Side-chain preferences of a minibinder against a YdhG-like protein

An arginine projecting from a loop, able to offer both a positive charge and a long aliphatic stem, was the most distinctive residue of the site studied on the YdhG-like domain-containing protein from Actinomycetes. The site also included a group of aromatic side chains. All structures and binding effects described here were computed, and none was measured.

Target sequence: MGKFAPVEEYVAGLATGPFRDIVEKLIPLIDAALPDANSAVYHQAPTWSAGEAPGKGPVCYVRAYSKYVTFGFWRGQELDDPSGRLQPGARIMGQAKLASVDEIDEKLFADWLKQAGELEAAELAKA

Starting minibinder, 83 residues: MKLKTKLIIKAPKQGLKIEIEMYEDENGKIFYIVKITQTTENGSSSVTIRLADSQIDDFVFKLLISQDDPDIEETYIDYEKLQ

Predicted starting complex, target first:
């Protein structure tokens, strides 16, 4: 067993319901958009990272709470987001909060993911 | 020293308020002042720390994502865009 749990273990711990449905739909979407990213449960959230270890060059995360699922990006404020759905976080982070699977826009989210992955890959290349 | 943005995060169930101010010094270097206030029935206490630009993402992620509070409220202020 590695140092960080696999994303599937996080999903197995979620209660059945709309928020588990959201997470289960997001994971394959993220995996498809970020095929070279490493995924793991990093500090209680499924996290996709561009670097060699979880949390190194982090791109995005997903976390289910009692009233919504957060889909967050470390560089969310740097994304071109015509929908305006990303809310600003600290520094340049940004996130969207989802309450149902109907709020998942696969095309929009894939575009967010592509941009975020490219930004983080470029940042890592500077090292 | 120029205040550029402020993020206010409230987690009412934990009695927590987190204020993150982004500053730029005279040389253009970014740093953050983070104030954490906890309020209980017995009163309030707070701590203030300074974080470098390289430290803030990891700090915020670990602090906020680890919370089990569905009622997190966030307020963002960009002081350069108020005019």
């Amino acid at each position: 067993m590695g140092k960080f749990a696999p994303v599937e273990e996080y999903v197995a711990g979620l209660a059945t319901g709309p928020f588990r449905d959201i997470v289960e739909k997001l994971i394959p979407l993220i995996d498809a958009a970020l095929p070279d990213a490493n995924s793991a449960v990093y500090h209680q959230a499924p996290t996709w990272s561009a670097g060699e270890a979880p949390g190194k060059g982090p791109v995005c995360y997903v976390r289910a709470y009692s009233k919504y699922v957060t889909f967050g990006f470390w560089r969310g404020q740097e994304l071109d987001d015509p929908s305006g759905r990303l809310q600003p976080g600290a520094r340049i982070m940004g996130q969207a909060k989802l309450a149902s699977v109907d709020e998942i826009d696969e095309k929009l989210f894939a575009d967010w993911l592509k941009q975020a992955g490219e930004l983080e890959a470029a940042e890592l290349a500077k090292a | 020293m120029k205040l550029k943005t402020k993020l206010i995060i409230k987690a009412p169930k934990q009695g927590l308020k987190i204020e993150i101010e982004m500053y730029e010094d005279e040389n253009g270097k970014i740093f953050y002042i983070v104030k954490i206030t906890q309020t209980t029935e017995n009163g309030s206490s707070s701590v203030t720390i300074r974080l470098a630009d390289s430290q803030i993402d990891d700090f915020v992620f670990k602090l906020l994502i680890s919370q089990d509070d569905p009622d997190i409220e966030e307020t963002y202020i960009d002081y350069e865009k108020l005019q």

In the starting model, that arginine, target R91, lay against binder Y32 and I56 and formed salt bridges with binder D53 and D57. Further along the binder's helix, F61 nestled among target Y42, Y61 and W74, while I65 met target Y61 and R63. The following binder loop reached target S66 and K67. Each candidate was made from, and compared with, the current lead, initially the starting design.

1. K62Y+Q67D was predicted to be damaging. Binder K62, on the helix, had rested against target H43, while Q67 in the loop only grazed target R63 and Y65. The candidate could not be placed reliably on the target, so the effect of trading lysine for a rigid ring could not be separated from that of adding an acid.

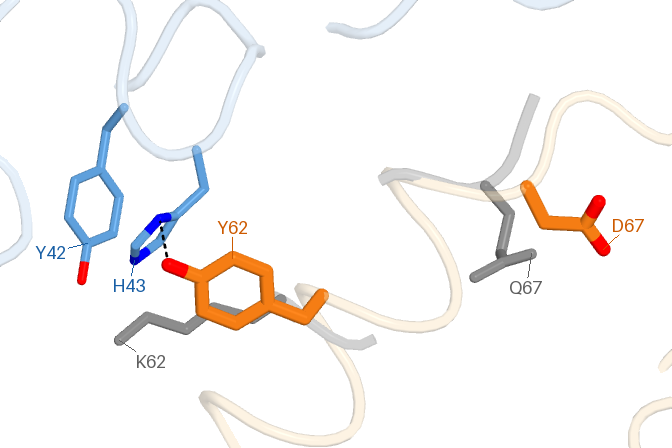
K62Y+Q67D with target Y42 and H43, showing old side chains in gray, new ones in orange and target residues in blue. In every panel, a dashed line is a polar contact in that particular model; the text follows the consensus of the predictions, so the two can differ.

2. K62Y+I65G+Y79F was expected to give a weaker binder. Glycine removed the helix side chain that had met target Y61 and R63, and may also have loosened the helix. The lysine beside target H43 was again replaced, whereas binder Y79, in a loop, had made no lasting contact. No dependable binding arrangement emerged.

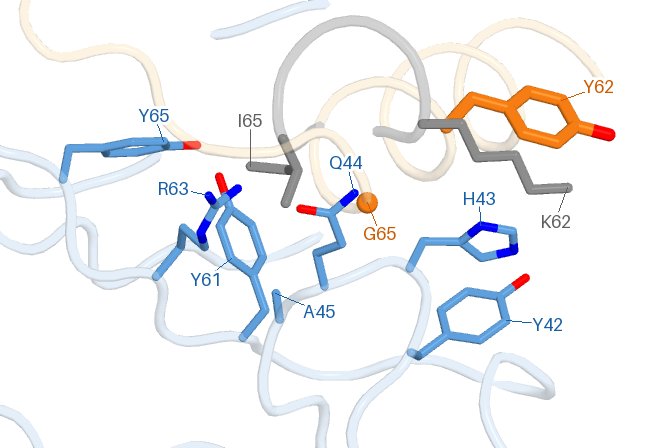
I65G+K62Y overlaid on the earlier pose, with target residues including H43, Y61 and R63.

3. K62S+P70D was predicted to be tolerated, with essentially no change, and was not carried forward. Serine preserved the helix's contact with target H43, suggesting that lysine's charge was dispensable there. In the binder loop, proline had leaned on target S66 and K67, while aspartate only brushed target Y65 and S66. New contacts, including a backbone hydrogen bond between binder L64 and target Y65, may have compensated.

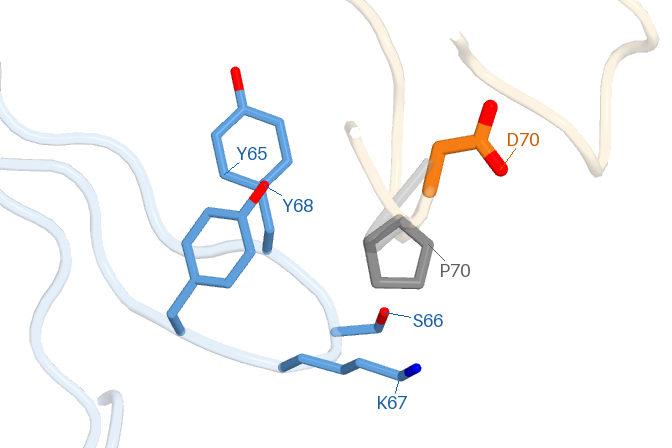
P70D with target Y65, S66, K67 and Y68.

4. I56W+L64W was predicted to be harmful. On the binder helix, I56 had supported target R91 and L64 had lightly touched target Y65. Two bulky indoles may have been more than the helix could accommodate, although the modelled complex was too uncertain to show this.

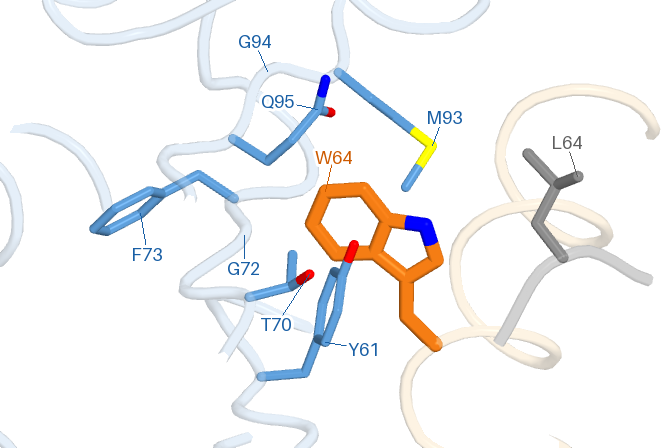
L64W overlaid on the earlier pose, with target residues including Y61, M93 and Q95.

5. For F61S+L64M+P70R, the predicted effect was damaging. Serine could hardly fill the space that binder F61 had occupied among target Y42, Y61 and W74, which was a plausible cause. However, the binder residues near target Y65, S66 and K67 changed too, and no trustworthy placement was obtained.

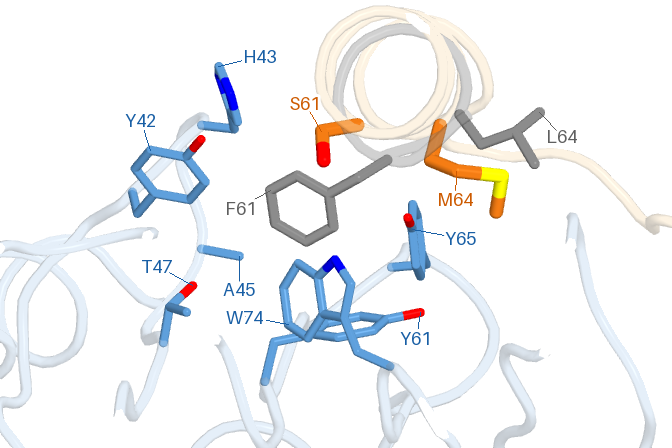
F61S+L64M with target residues including Y42, Y61, Y65 and W74.

6. M22E+D68E was predicted to be advantageous and became the current lead. Binder position 22, on the second strand, had lacked a steady contact and now grazed target R91. In the loop, the longer acid at 68 brushed target Q44 as well as R63. Acids near arginines may have improved charge complementarity, but such light contacts explained little. Meanwhile, binder F61 gained contact with target H43, binder D53 lost its salt bridge to target R91, and binder D57 kept its bridge but no longer pressed against that arginine.

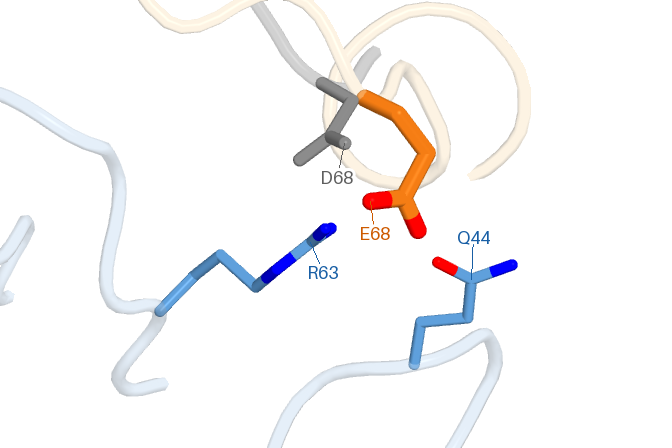
D68E with target Q44 and R63.

7. With L64K+D69Q, the candidate was expected to be a much weaker binder. Both original residues, one in the helix and one in the loop, had only skimmed target Y65, so their contacts did not explain the size of the loss. Leucine may have supported the binder's own fold, but no reliable complex was available to examine.

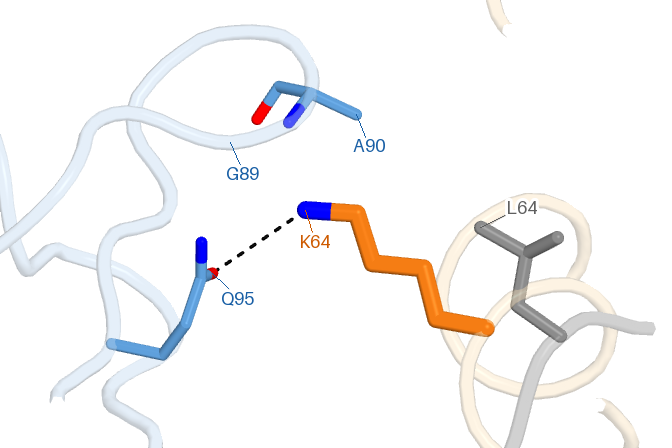
L64K with target G89, A90 and Q95.

8. L7E+F61W was predicted to be severely damaging. Binder L7, on the first strand, had covered target G89 and A90, which offer no countercharge for glutamate. Binder F61 had sat among target Y42, H43, Y61 and W74, where tryptophan might be too large. Either mutation could have accounted for the lack of a well-defined binding mode.

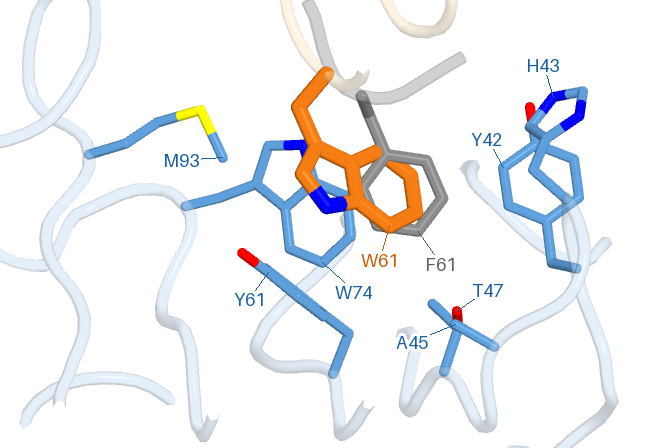
F61W with target residues including Y42, H43, Y61 and W74.

9. K29E+I65G+E68D was predicted to be very harmful. Binder K29, on the third strand, had no persistent target partner, and E68 had only light contact with target Q44 and R63. Removing the isoleucine that lay against target Y61 seemed the likeliest cause, though the candidate's position on the target remained unresolved.

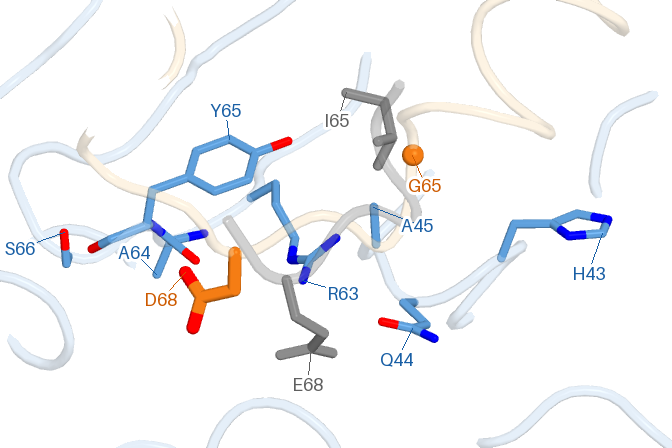
I65G+E68D overlaid on the earlier pose, with target residues including Q44, R63 and Y65.

10. A much weaker binder was expected from I65V+S66A+I72F. Valine shortened the helix side chain facing target Y61, alanine removed a hydroxyl near target H43, Q44 and R63, and phenylalanine enlarged a loop residue resting on target Y65. Each change was chemically modest, yet together they left no credible model of the complex.

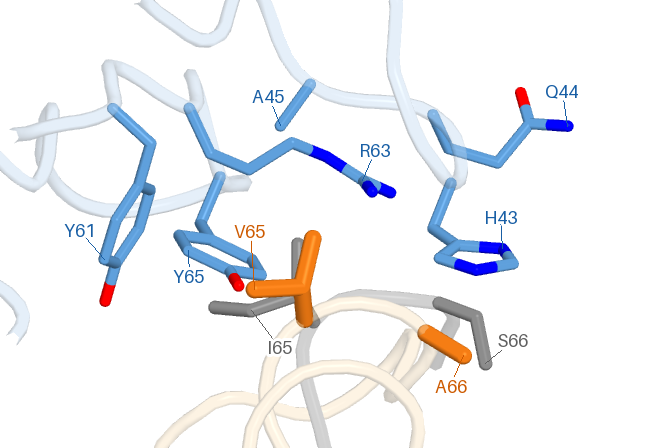
I65V+S66A with target residues including H43, Q44, Y61 and R63.

11. L7V+D57L+V60M was predicted to be strongly damaging. Binder D57 had lain against target W74 and M93 while forming a salt bridge with target R91, a bond that leucine cannot make. The other mutations resized the binder side chains covering target G89 and A90. Without a reliable placement, lost charge pairing and poorer fit could not be distinguished.

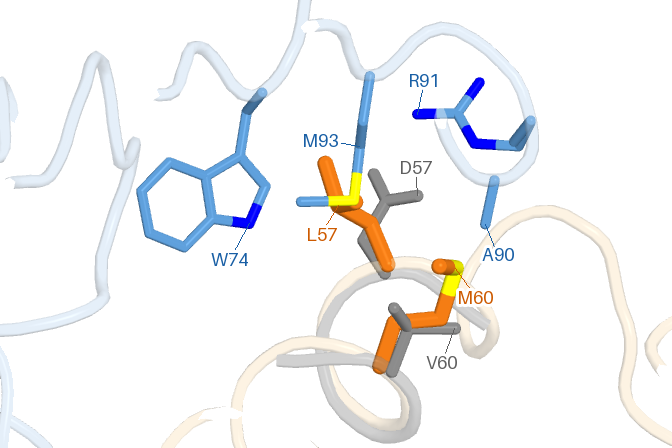
D57L+V60M overlaid on the earlier pose, with target W74, A90, R91 and M93.

12. The predicted effect of I65Q+D71W was very harmful. Glutamine put a polar amide where isoleucine had met the ring of target Y61, and tryptophan replaced a loop acid that had grazed target S66 and K67. Loss of the nonpolar contact was a reasonable explanation, although the new contacts could not be established.

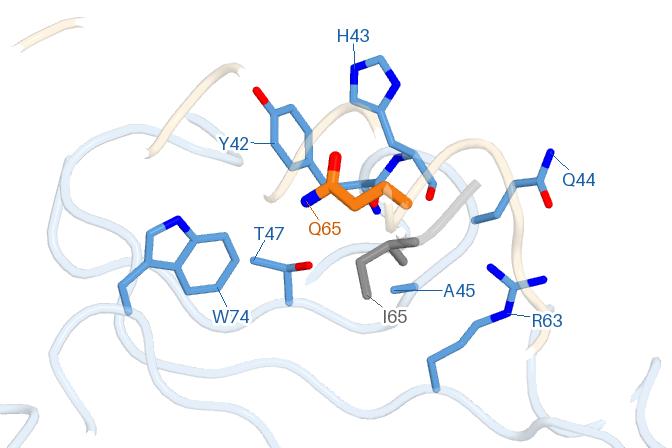
I65Q overlaid on the earlier pose, with target residues including A45, T47 and R63.

13. I56D+I65Y+D71A was expected to yield a far weaker binder. Binder I56 had flanked target R91, and aspartate offered an opposite charge at the cost of nonpolar surface. Tyrosine may have crowded the space beside target Y61, while alanine removed the acid near target K67. The candidate found no convincing orientation.

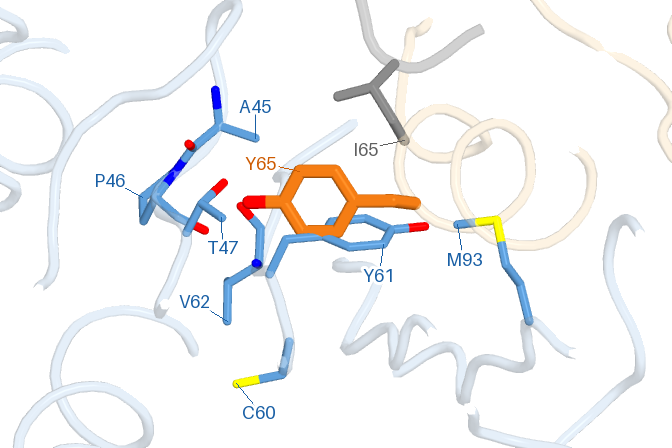
I65Y overlaid on the earlier pose, with target residues including A45, T47 and Y61.

14. S66F+E68D was predicted to be highly damaging. Binder S66, late in the helix, had lightly touched target H43, Q44 and R63, and binder E68 had approached the latter two. A phenyl ring may have been too bulky for this polar corner, but the geometry was uncertain and the shortened acid could not be excluded as a cause.

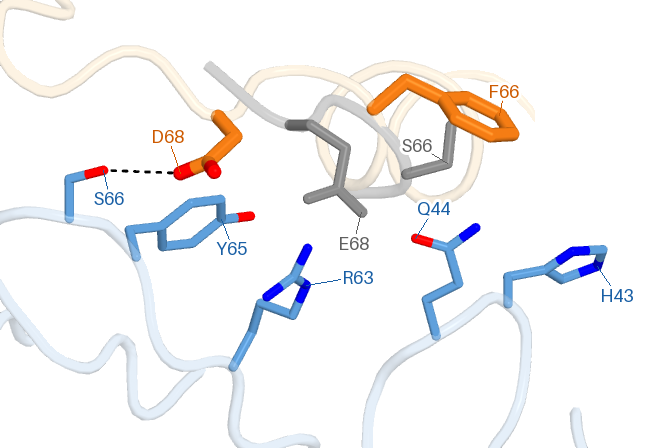
E68D+S66F with target H43, Q44, R63, Y65 and S66.

15. A52D+I65P was predicted to be harmful. Binder position 52, on the fourth strand, made no steady contact before or after. Binder I65 had touched target Y61 and made a backbone hydrogen bond with target R63, whereas the proline variant sat differently, with a backbone bond to target H43 instead. Proline's tendency to distort helices may have contributed to the shift.

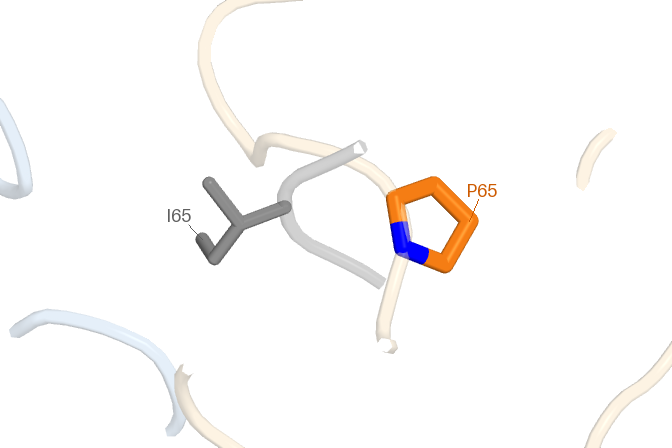
I65P, with the earlier binder overlaid on the new pose.

16. Q67I+E68D was predicted to be strongly advantageous, and this candidate became the current lead, retaining M22E. Binder I67 only grazed target Y65. The restored D68, however, settled against target Y65 and S66 and hydrogen-bonded to both the backbone and side chain of that serine, where glutamate had merely brushed target Q44 and R63. Binder I20, I65 and P70 gained contacts with target A90, A45 and K67, respectively, although binder F61 left target H43 and binder P70 lost a backbone bond to target S66. Since D68 had lacked these hydrogen bonds in the starting design and had also appeared in candidates 9 and 14, the neighbouring isoleucine may have helped to position it.

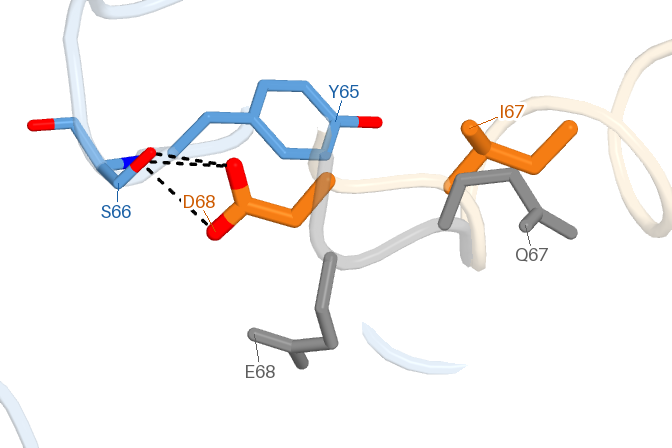
E68D+Q67I with target Y65 and S66, the earlier binder overlaid on the new pose.

17. L7M+D53E was expected to produce a much weaker binder. Methionine kept leucine's contact with target G89 but lost that with A90, and binder I65 lost a backbone hydrogen bond with target Y65. Glutamate turned a faint contact with target R91 into a salt bridge, and binder E74 gained a hydrogen bond to target Q95. These polar gains apparently did not offset the poorer fit elsewhere.

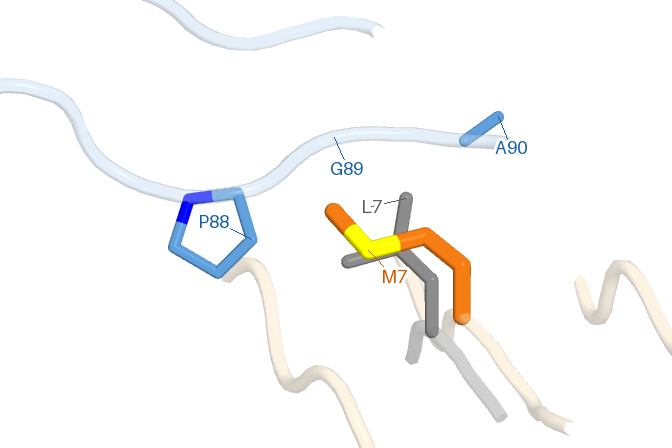
L7M with target P88, G89 and A90.

18. D53M+E74S+Y76M was predicted to be helpful and became the current lead. Binder M53 lay against target R91, which aspartate had scarcely reached, plausibly exploiting the arginine's aliphatic stem. On the binder's fifth strand, S74 gave up a salt bridge with target K97 and only skimmed target P88, while M76 preserved tyrosine's contact with that proline. Binder I20 lost its contact with target A90. No single mutation could be credited with the gain.

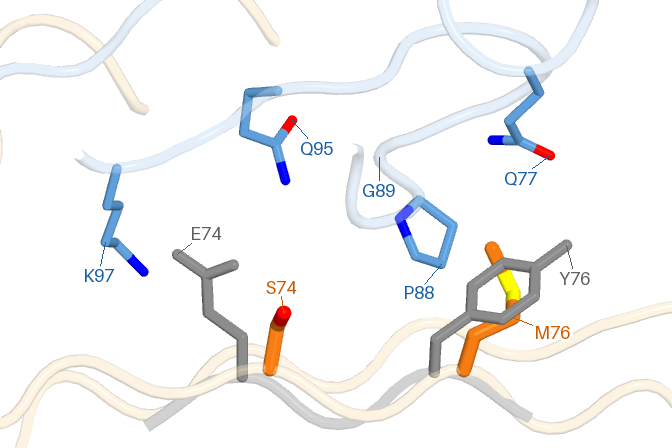
Y76M+E74S with target Q77, P88, G89, Q95 and K97.

Candidate 18 was the best design overall, differing from the start by M22E+D53M+Q67I+E74S+Y76M. Its interface was modelled with confidence, and it was expected to be a much stronger binder than the starting design.

Final sequence: MKLKTKLIIKAPKQGLKIEIEEYEDENGKIFYIVKITQTTENGSSSVTIRLAMSQIDDFVFKLLISIDDPDIESTMIDYEKLQ

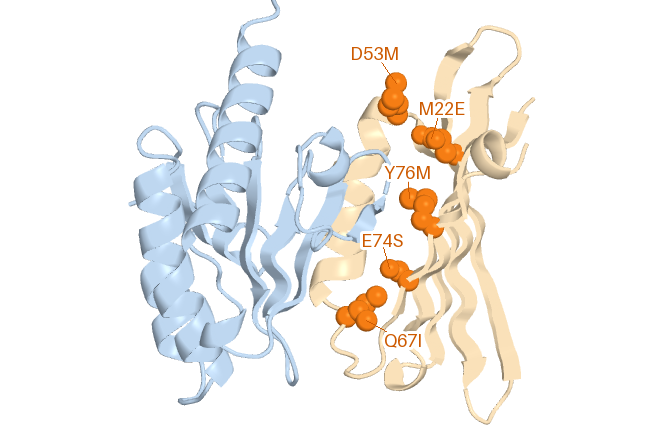
The whole final complex, with the target in pale blue, the binder in pale orange and side chains that differ from the start as orange spheres.

Taken together, the predictions favored a binder helix presenting phenylalanine at 61 to target Y42, Y61 and W74, and isoleucine at 65 to target A45, Y61 and R63, with binder D58 hydrogen-bonding to target Y42. Around target R91, they favored an acid at binder position 57 accompanied by the largely nonpolar Y32, M53 and I56. Branched aliphatic residues at binder positions 7 and 60 covered target G89 and A90. In the binder loop, aspartate at 68 beside isoleucine at 67 was the favored pairing for engaging target Y65 and S66.

The predictions disfavored every candidate that replaced binder L7, I56, D57, V60, F61, L64, I65 or S66, although mutations always came in combination and individual blame remained an inference. Binder positions 53, 74 and 76 were more accommodating, as were 62 and 70 when changed to serine and aspartate. Salt bridges from binder positions 53 and 74 appeared dispensable, so the predictions favored preserving close nonpolar fit and the loop's hydrogen bonds over adding charge pairs or aromatic bulk.